The target was the flagellar protein FliJ from Lachnospiraceae, possibly a single domain of it: MQKLLPSEQIAEFLDFLQECQSIYKTNIQEVWKYDKRQQDQLHDLEFAMDYKERCRIGTRVHNERLARRACKDQAEMTEEIAKFCSDKQNKQFLDKLKGLVERQRRAEEYLTGERHYNRRGGDAEC

The starting design was a 77-residue minibinder: GDDDEEKSASKTIKKILKKMNKFAKEFMKKLAKFKKFSFKAPDPRASRKKRRKNAKKMVKIMNKIFKVLYKFIELTQ

Predicted starting complex, target first:
Amino acid sequence: MQKLLPSEQIAEFLDFLQECQSIYKTNIQEVWKYDKRQQDQLHDLEFAMDYKERCRIGTRVHNERLARRACKDQAEMTEEIAKFCSDKQNKQFLDKLKGLVERQRRAEEYLTGERHYNRRGGDAEC
Amino acid sequence: GDDDEEKSASKTIKKILKKMNKFAKEFMKKLAKFKKFSFKAPDPRASRKKRRKNAKKMVKIMNKIFKVLYKFIELTQ
């Protein structure tokens, strides 16, 4: 109970891999959104009416490029793991591993000693 | 009879579990280190290089874990 059973360790490994895939997908989508916003902001900068508006747009571009870099860094950190998990053979193996987790969990429960007692004689308590 | 078969299977499973626990322990150490670095605010350029290196190391560990688990799946099938 205090130590993680092998089935639980495998399940946590699968959860980690799924988390990395989610982090990669989410952050790469955010990078794409920032790229589209930057195009609009460059257009706004070209047509800005005065110095104050150009400064305001420039500050926004600066801040959004920093946020984009953070998202890109997160995507790069998880990219190799996400690519590994997306490979067809690895994805198939991960699905088989989910089945192994359940089979292993049942074996662990059986080996820790819950055996069914089958009564044959009927009403022995009488 | 049934107890002998269960004892033999239990010994085999325990051996596999011990090997898997050893790899999982190393993996969980690297996972904790990776998680600690992956969610921090932007770091110096050297820190970014280290993050990529750690991610590639994690993929190498995943391959080793997969090799052990492939053998385990073969044993149980």
């Amino acid at each position: 109970m205090q130590k993680l059973l092998p089935s639980e360790q495998i399940a946590e490994f699968l959860d980690f891999l799924q988390e990395c895939q989610s982090i990669y997908k989410t952050n790469i989508q955010e990078v794409w959104k920032y790229d589209k916003r930057q195009q609009d902001q460059l257009h706004d900068l070209e047509f800005a009416m005065d110095y104050k508006e150009r400064c305001r747009i420039g500050t926004r571009v600066h801040n959004e490029r920093l946020a984009r870099r953070a998202c890109k860094d997160q995507a790069e950190m998880t990219e190799e793991i996400a690519k590994f998990c997306s490979d067809k053979q690895n994805k198939q193996f991960l699905d088989k591993l989910k089945g192994l987790v359940e089979r292993q969990r049942r074996a662990e429960e059986y080996l820790t000693g819950e055996r069914h007692y089958n009564r044959r004689g009927g009403d022995a308590e009488c | 009879g049934d107890d002998d078969e269960e004892k033999s299977a239990s010994k085999t499973i325990k051996k596999i579990l011990k090997k898997m626990n050893k790899f999982a322990k190393e993996f969980m150490k690297k996972l904790a280190k990776f998680k600690k670095f992956s969610f921090k605010a932007p770091d110096p350029r050297a820190s970014r290089k280290k993050r990529r290196k750690n991610a590639k190391k994690m993929v190498k560990i995943m391959n080793k874990i997969f090799k052990v688990l492939y053998k385990f799946i073969e044993l149980t099938q």

The site was a helical surface of the target, where aromatic and aliphatic residues such as I10, F13, F16, F84, F93, L97 and L100 lay among polar ones such as Q9, E76, R103 and Q104. The binder met it with two helices. All structures and outcomes here are predictions, with no experiment behind them. Each step was compared with the best design so far, called the reference, and every change was made in the binder.

The first step made I13V and L17I in helix 1, where I13 had touched target L111, and L17 had touched target P6 and Q104. Predicted affinity was essentially unchanged, so the starting design remained the reference. V13 only grazed target Y110, while I17 took up target L111, suggesting some tolerance for aliphatic swaps here.

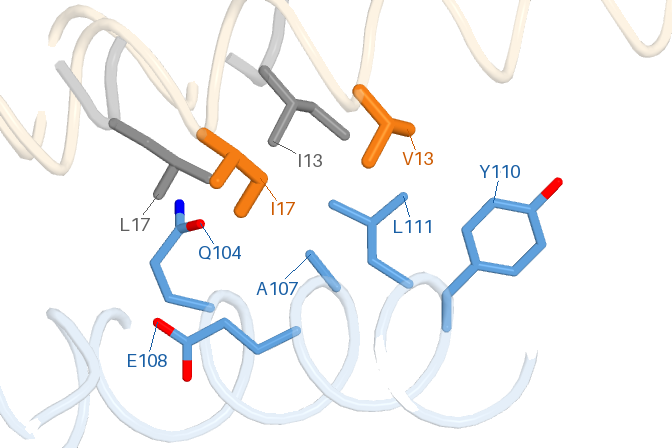
Binder changes I13V and L17I near target Q104, A107, Y110 and L111, with old side chains gray, new ones orange and target residues blue. These views use one predicted model apiece and draw its polar contacts as dashes; the description keeps to bonds found in a majority of the models.

Next came A24D in helix 1 and F66L in helix 2. A24 had rested on target Q9, and F66 among target F13, F84, N90, F93 and L94. The variant ranked about level and was not kept. D24 had no steady partner and L66 retained only target F84. The pose shifted, but the contacts do not explain why these losses cost so little.

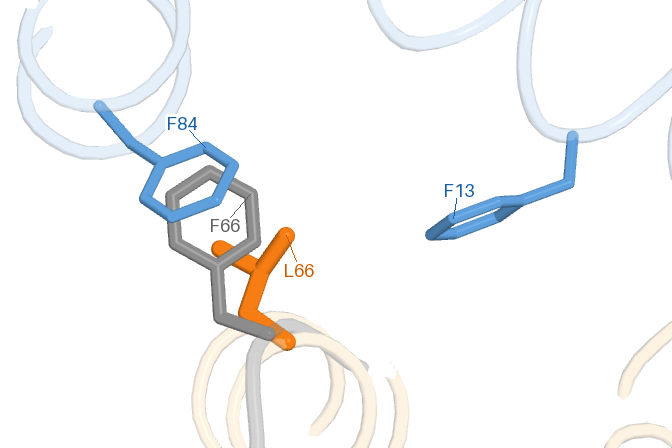
Binder change F66L beside target F13 and F84, with the old binder overlaid on the new pose.

S10V altered a helix 1 serine that brushed target L111, and M62W a helix 2 methionine lying against target F13, L17 and F84. The pair underperformed in silico. No reliable pose emerged, perhaps because tryptophan was too bulky for the methionine's space.

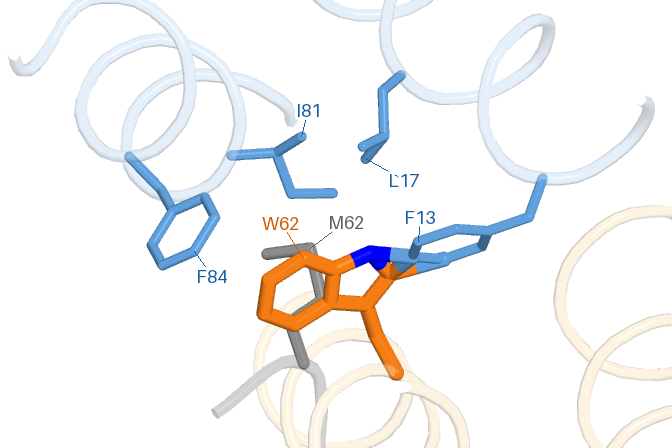
Binder change M62W with target F13, L17, I81 and F84.

F27V and Y70V replaced an aromatic residue on each helix. F27 had contacted target F13 and F16, and Y70 target F93. The calculation disfavored the variant and could not place it with confidence. A short valine probably could not cover the surface a ring had, though either change might have been responsible.

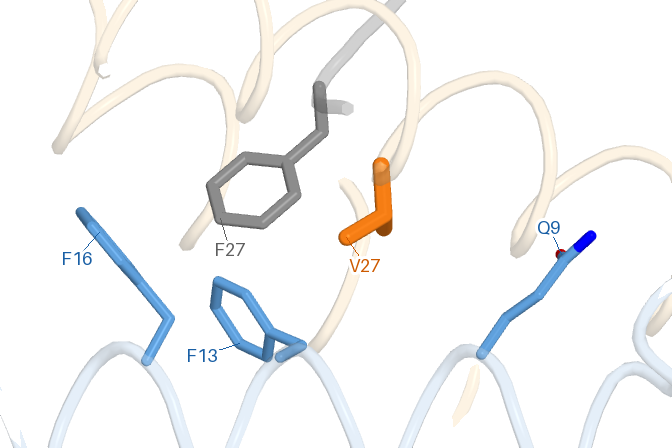
Binder change F27V, overlaid on the earlier pose, with target Q9, F13 and F16.

F34Y and F66Y each added a hydroxyl group. F34, in helix 1, had lain on target F16 and M77, and F66 in the cluster around target F84 and F93. This design ranked lower, and its pose was uncertain. Burying a hydroxyl without a hydrogen-bond partner is costly, which may have applied at either position.

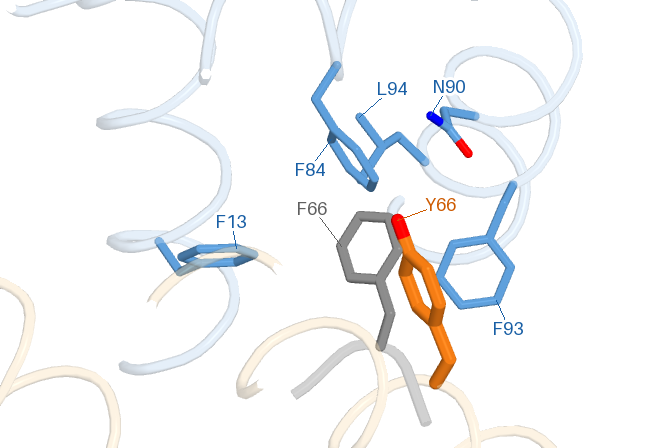
Binder change F66Y among target F13, F84, N90, F93 and L94.

The following step combined M62L and F72Y in helix 2. M62 had touched target F13, L17 and F84, and F72 target L100. The modelled interaction got stronger, and the variant became the reference. L62 kept the methionine's partners and added target I81. Y72 held target L100, reached I10 and hydrogen-bonded to Q104. Both changes plausibly helped, one by fitting a nonpolar hollow and the other by offering its hydroxyl to a polar neighbor.

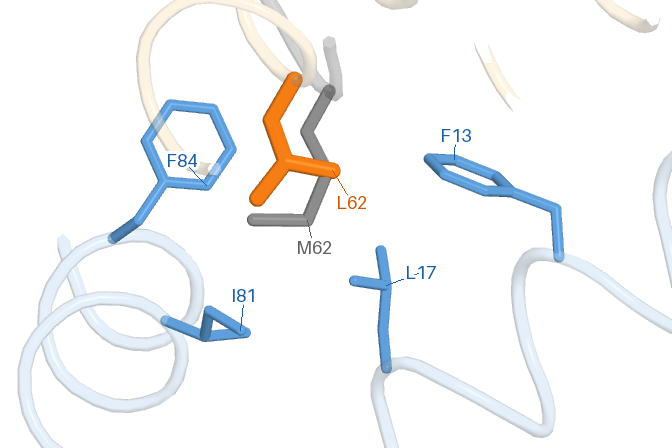
Binder change M62L with target F13, L17, I81 and F84.

S38F was then paired with I73R. S38, in helix 1, had scarcely reached target M77, while I73, in helix 2, had covered target F93, L97 and L100. The pair outperformed the reference in silico and was carried forward. In a shifted pose, F38 lay against target F16 and I81, R73 ran alongside target K96, and helix 1 gained contacts with target Q104, A107 and Y110. The added nonpolar packing seems a likelier cause than an arginine beside a lysine, but the changes were not tested apart.

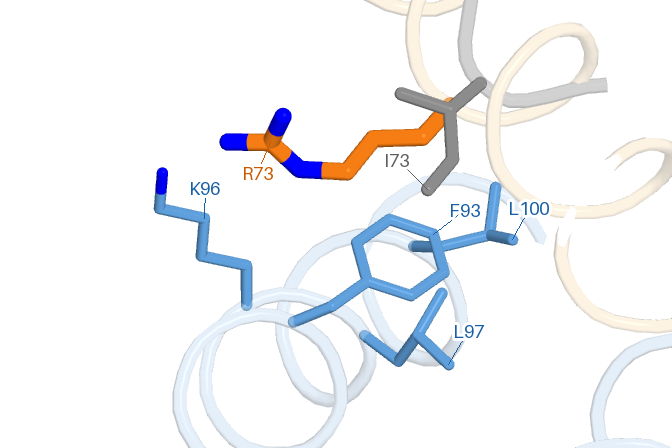
Binder change I73R near target F93, K96, L97 and L100.

N63D accompanied a return to F66L. N63 had skimmed target F84 from helix 2, beside the cluster occupied by F66. Predicted affinity was far lower. D63 still only skimmed F84, and L66 kept target F84, F93 and L94 but lost F13 and N90. Since F66L had been tolerated earlier, the cost may have come from the new charge, or from a reference that now depended more on the ring.

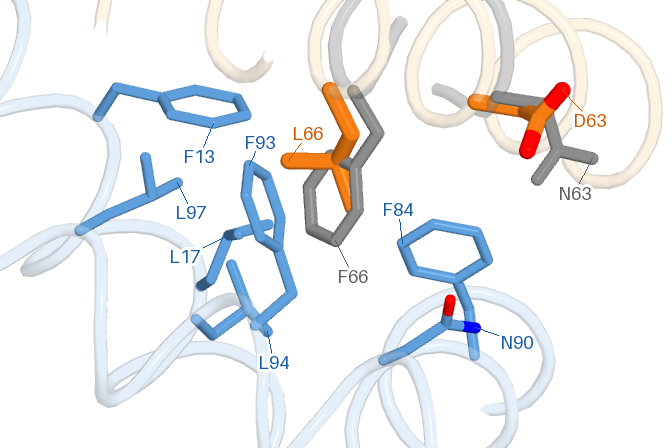
Binder changes F66L and N63D with target F13, L17, F84, N90, F93 and L94.

In helix 1, M28L changed a residue resting on target Q9, and K35R one in faint contact with target E12. The variant ranked lower. L28 stayed on Q9 and R35 formed a salt bridge with E12, while binder M20 lost target A107. The contacts offer no clear explanation, but a new salt bridge evidently did not guarantee a gain.

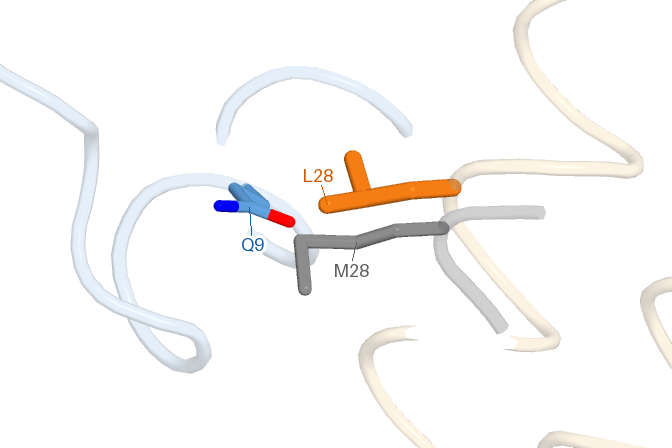
Binder change M28L beside target Q9.

N21V and T76Y followed. N21, in helix 1, had no steady partner. T76, near the end of helix 2, had packed against target L100 and R103 and hydrogen-bonded to R103, including through the backbone. The calculation strongly disfavored the pair and gave no dependable pose. A large ring may have disrupted the threonine's close fit.

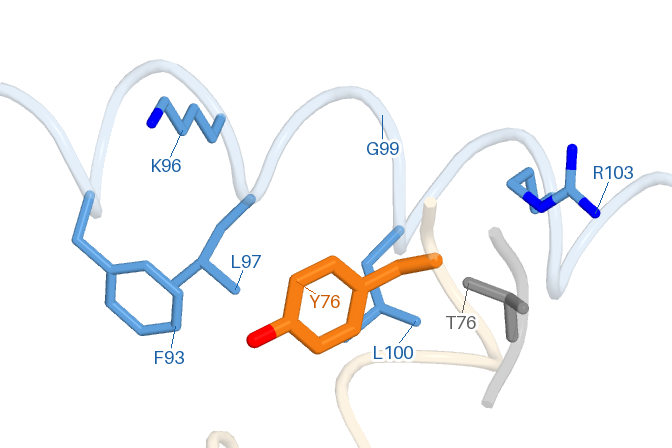
Binder change T76Y, overlaid on the earlier pose, near target K96, L100 and R103.

Another step made F38I and L69V. F38 had touched target F16 and I81, and L69, in helix 2, target F13, F93 and L97. The modelled interaction got much weaker. I38 retained only F16 and V69 only L97, and binder F66 lost target F13. These smaller, beta-branched side chains probably lacked the necessary reach, and new contacts along helix 1 did not compensate.

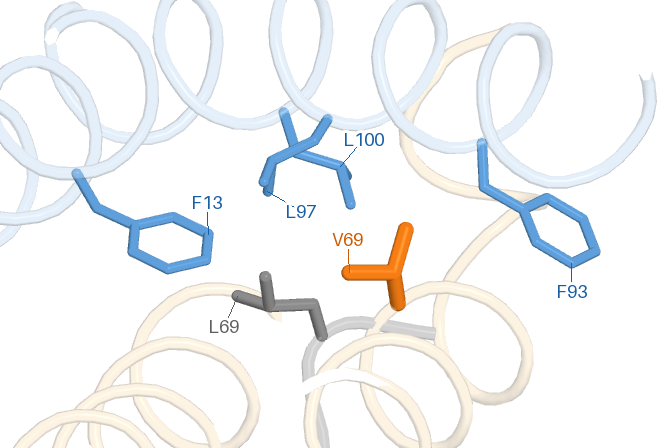
Binder change L69V with target F13, F93, L97 and L100.

V59L and Y72Q both lay in helix 2. V59 had touched target E80, while Y72 had packed on target I10 and L100 and hydrogen-bonded to Q104. The ranking hardly moved, and the reference stood. L59 added target F84, and Q72 gave up I10 but preserved L100 and the bond to Q104. The ring thus seemed dispensable, although gains elsewhere may have masked its loss.

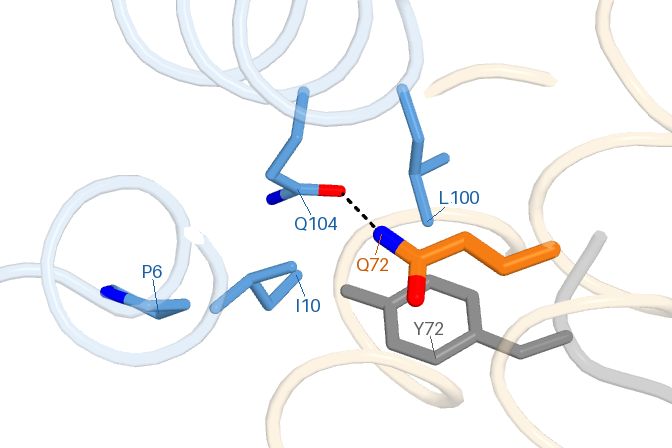
Binder change Y72Q with target P6, I10, L100 and Q104.

I65K and T76E put charges into helix 2, where I65 had packed on target F13 and T76 had engaged target L100 and R103. The design underperformed badly in silico, without a trustworthy pose. Lysine against an aromatic surface was a plausible liability, and any attraction between glutamate and target R103 was not enough to rescue it.

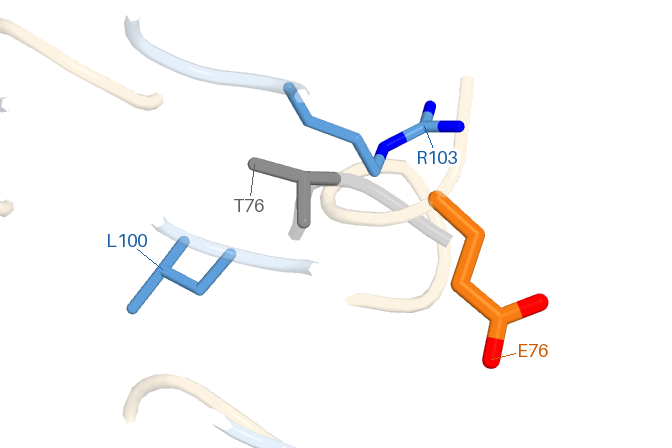
Binder change T76E, overlaid on the earlier pose, with target L100 and R103.

K11P and P42A added one proline to helix 1 and removed another. K11 had made no lasting contact, and P42 had touched target M77. Predicted affinity was higher, making this the new reference. P11 likewise had no partner and A42 stayed on M77, but binder F66 gained target L17 and binder L69 gained target I10. The benefit may have been indirect, through backbone geometry that seated helix 2 better.

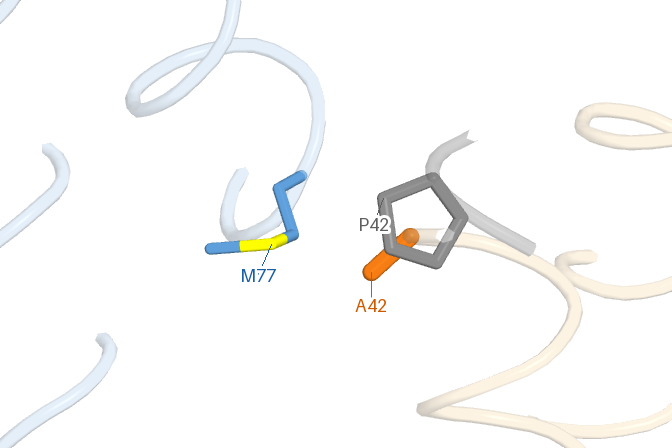
Binder change P42A beside target M77.

K35R was then tried with P44L, in the loop between the helices. Neither old residue had a steady target contact. The calculation favored the variant, and both changes were kept. L44 packed against target D73 and M77, R35 only brushed target Q9 and E12, and binder R51 regained a salt bridge with target E76. Leucine extending the interface seems the likelier contributor, as K35R had earlier been part of a lower-ranked pair.

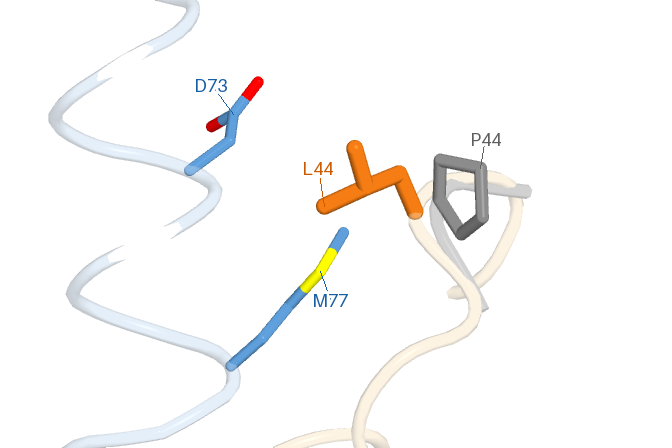
Binder change P44L with target D73 and M77.

L62I and L69I exchanged two leucines for their isomer. L62 had contacted target F13 and F84, and L69 target I10, F13, F93 and L97. The variant ranked far lower. I62 kept only F84 and I69 only L97, the pose shifted, and binder Y72 lost its hydrogen bond to target Q104. With size and hydrophobicity unchanged, branching next to the backbone was the probable problem.

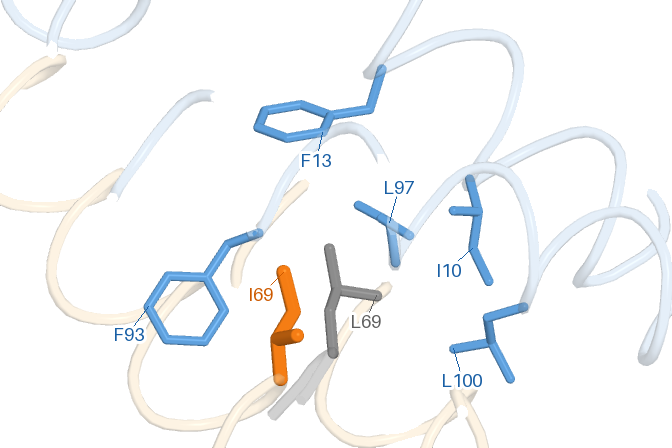
Binder change L69I with target I10, F13, F93, L97 and L100.

L17Y replaced the binder leucine resting on target L111, and R51D the helix 2 arginine paired with target E76. Predicted affinity was much lower, and no pose could be assigned with confidence. Aspartate would be expected to repel E76, though the bulkier tyrosine may also have interfered.

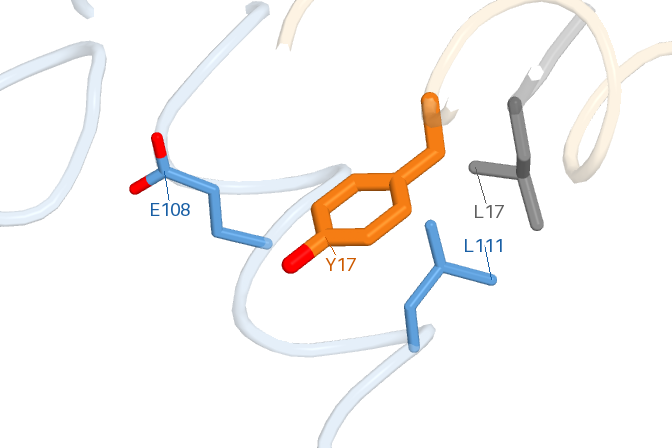
Binder change L17Y near target E108 and L111.

A24V and F66Q came next. A24 had touched target P6, and F66 target F13, L17, F84, N90, F93 and L94. The modelled interaction weakened sharply. V24 stayed on P6, but Q66 retained only F93 and the pose shifted. A polar amide was probably a poor substitute for a ring in this largely nonpolar pocket.

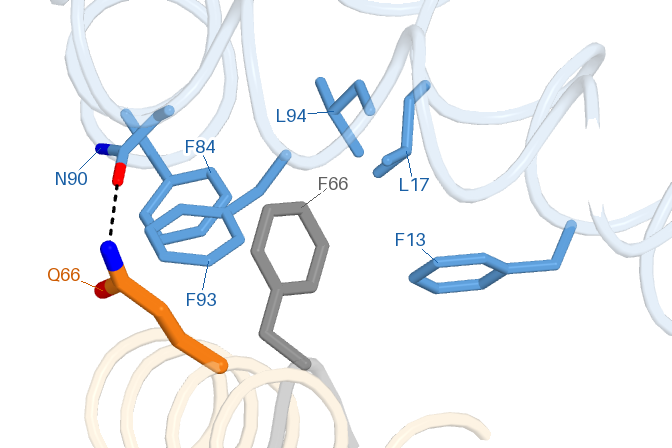
Binder change F66Q among target F13, L17, F84, N90, F93 and L94.

The best design overall carried K11P, K35R, S38F, P42A, P44L, M62L, F72Y and I73R. It ranked far higher than the start and had a confidently predicted interface: GDDDEEKSASPTIKKILKKMNKFAKEFMKKLAKFRKFFFKAADLRASRKKRRKNAKKMVKILNKIFKVLYKYRELTQ

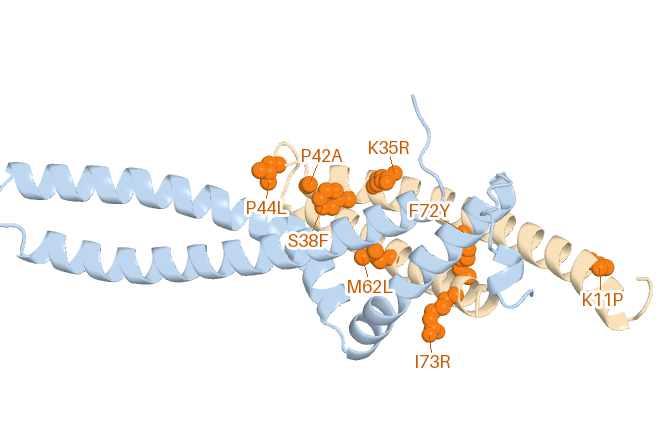
The final complex, with the target pale blue, the binder pale orange and side chains that differ from the start as orange spheres.

For this target, the predictions favor broad nonpolar packing centered on target F13, F84 and F93. Binder helix 2 supplied it with leucine at 62 and 69, isoleucine at 65, phenylalanine at 66 and tyrosine at 70. Helix 1 added phenylalanines at 27, 34 and 38, spanning target I10, F13, F16 and I81, and a leucine at loop position 44 reached target M77. Around this core, the calculations favor matched polar partners on the binder: tyrosine or glutamine at 72 for target Q104, threonine at 76 for target R103, and arginine at 51 for target E76.

They disfavor designs with shortened or beta-branched replacements at binder positions 27, 38, 62, 69 and 70, tryptophan at 62, polar or charged groups at 34, 65 and 66, an acid at 51, or larger residues at 76. Because changes came in pairs, these preferences are inferences, and the recurring patterns are more trustworthy than any single substitution.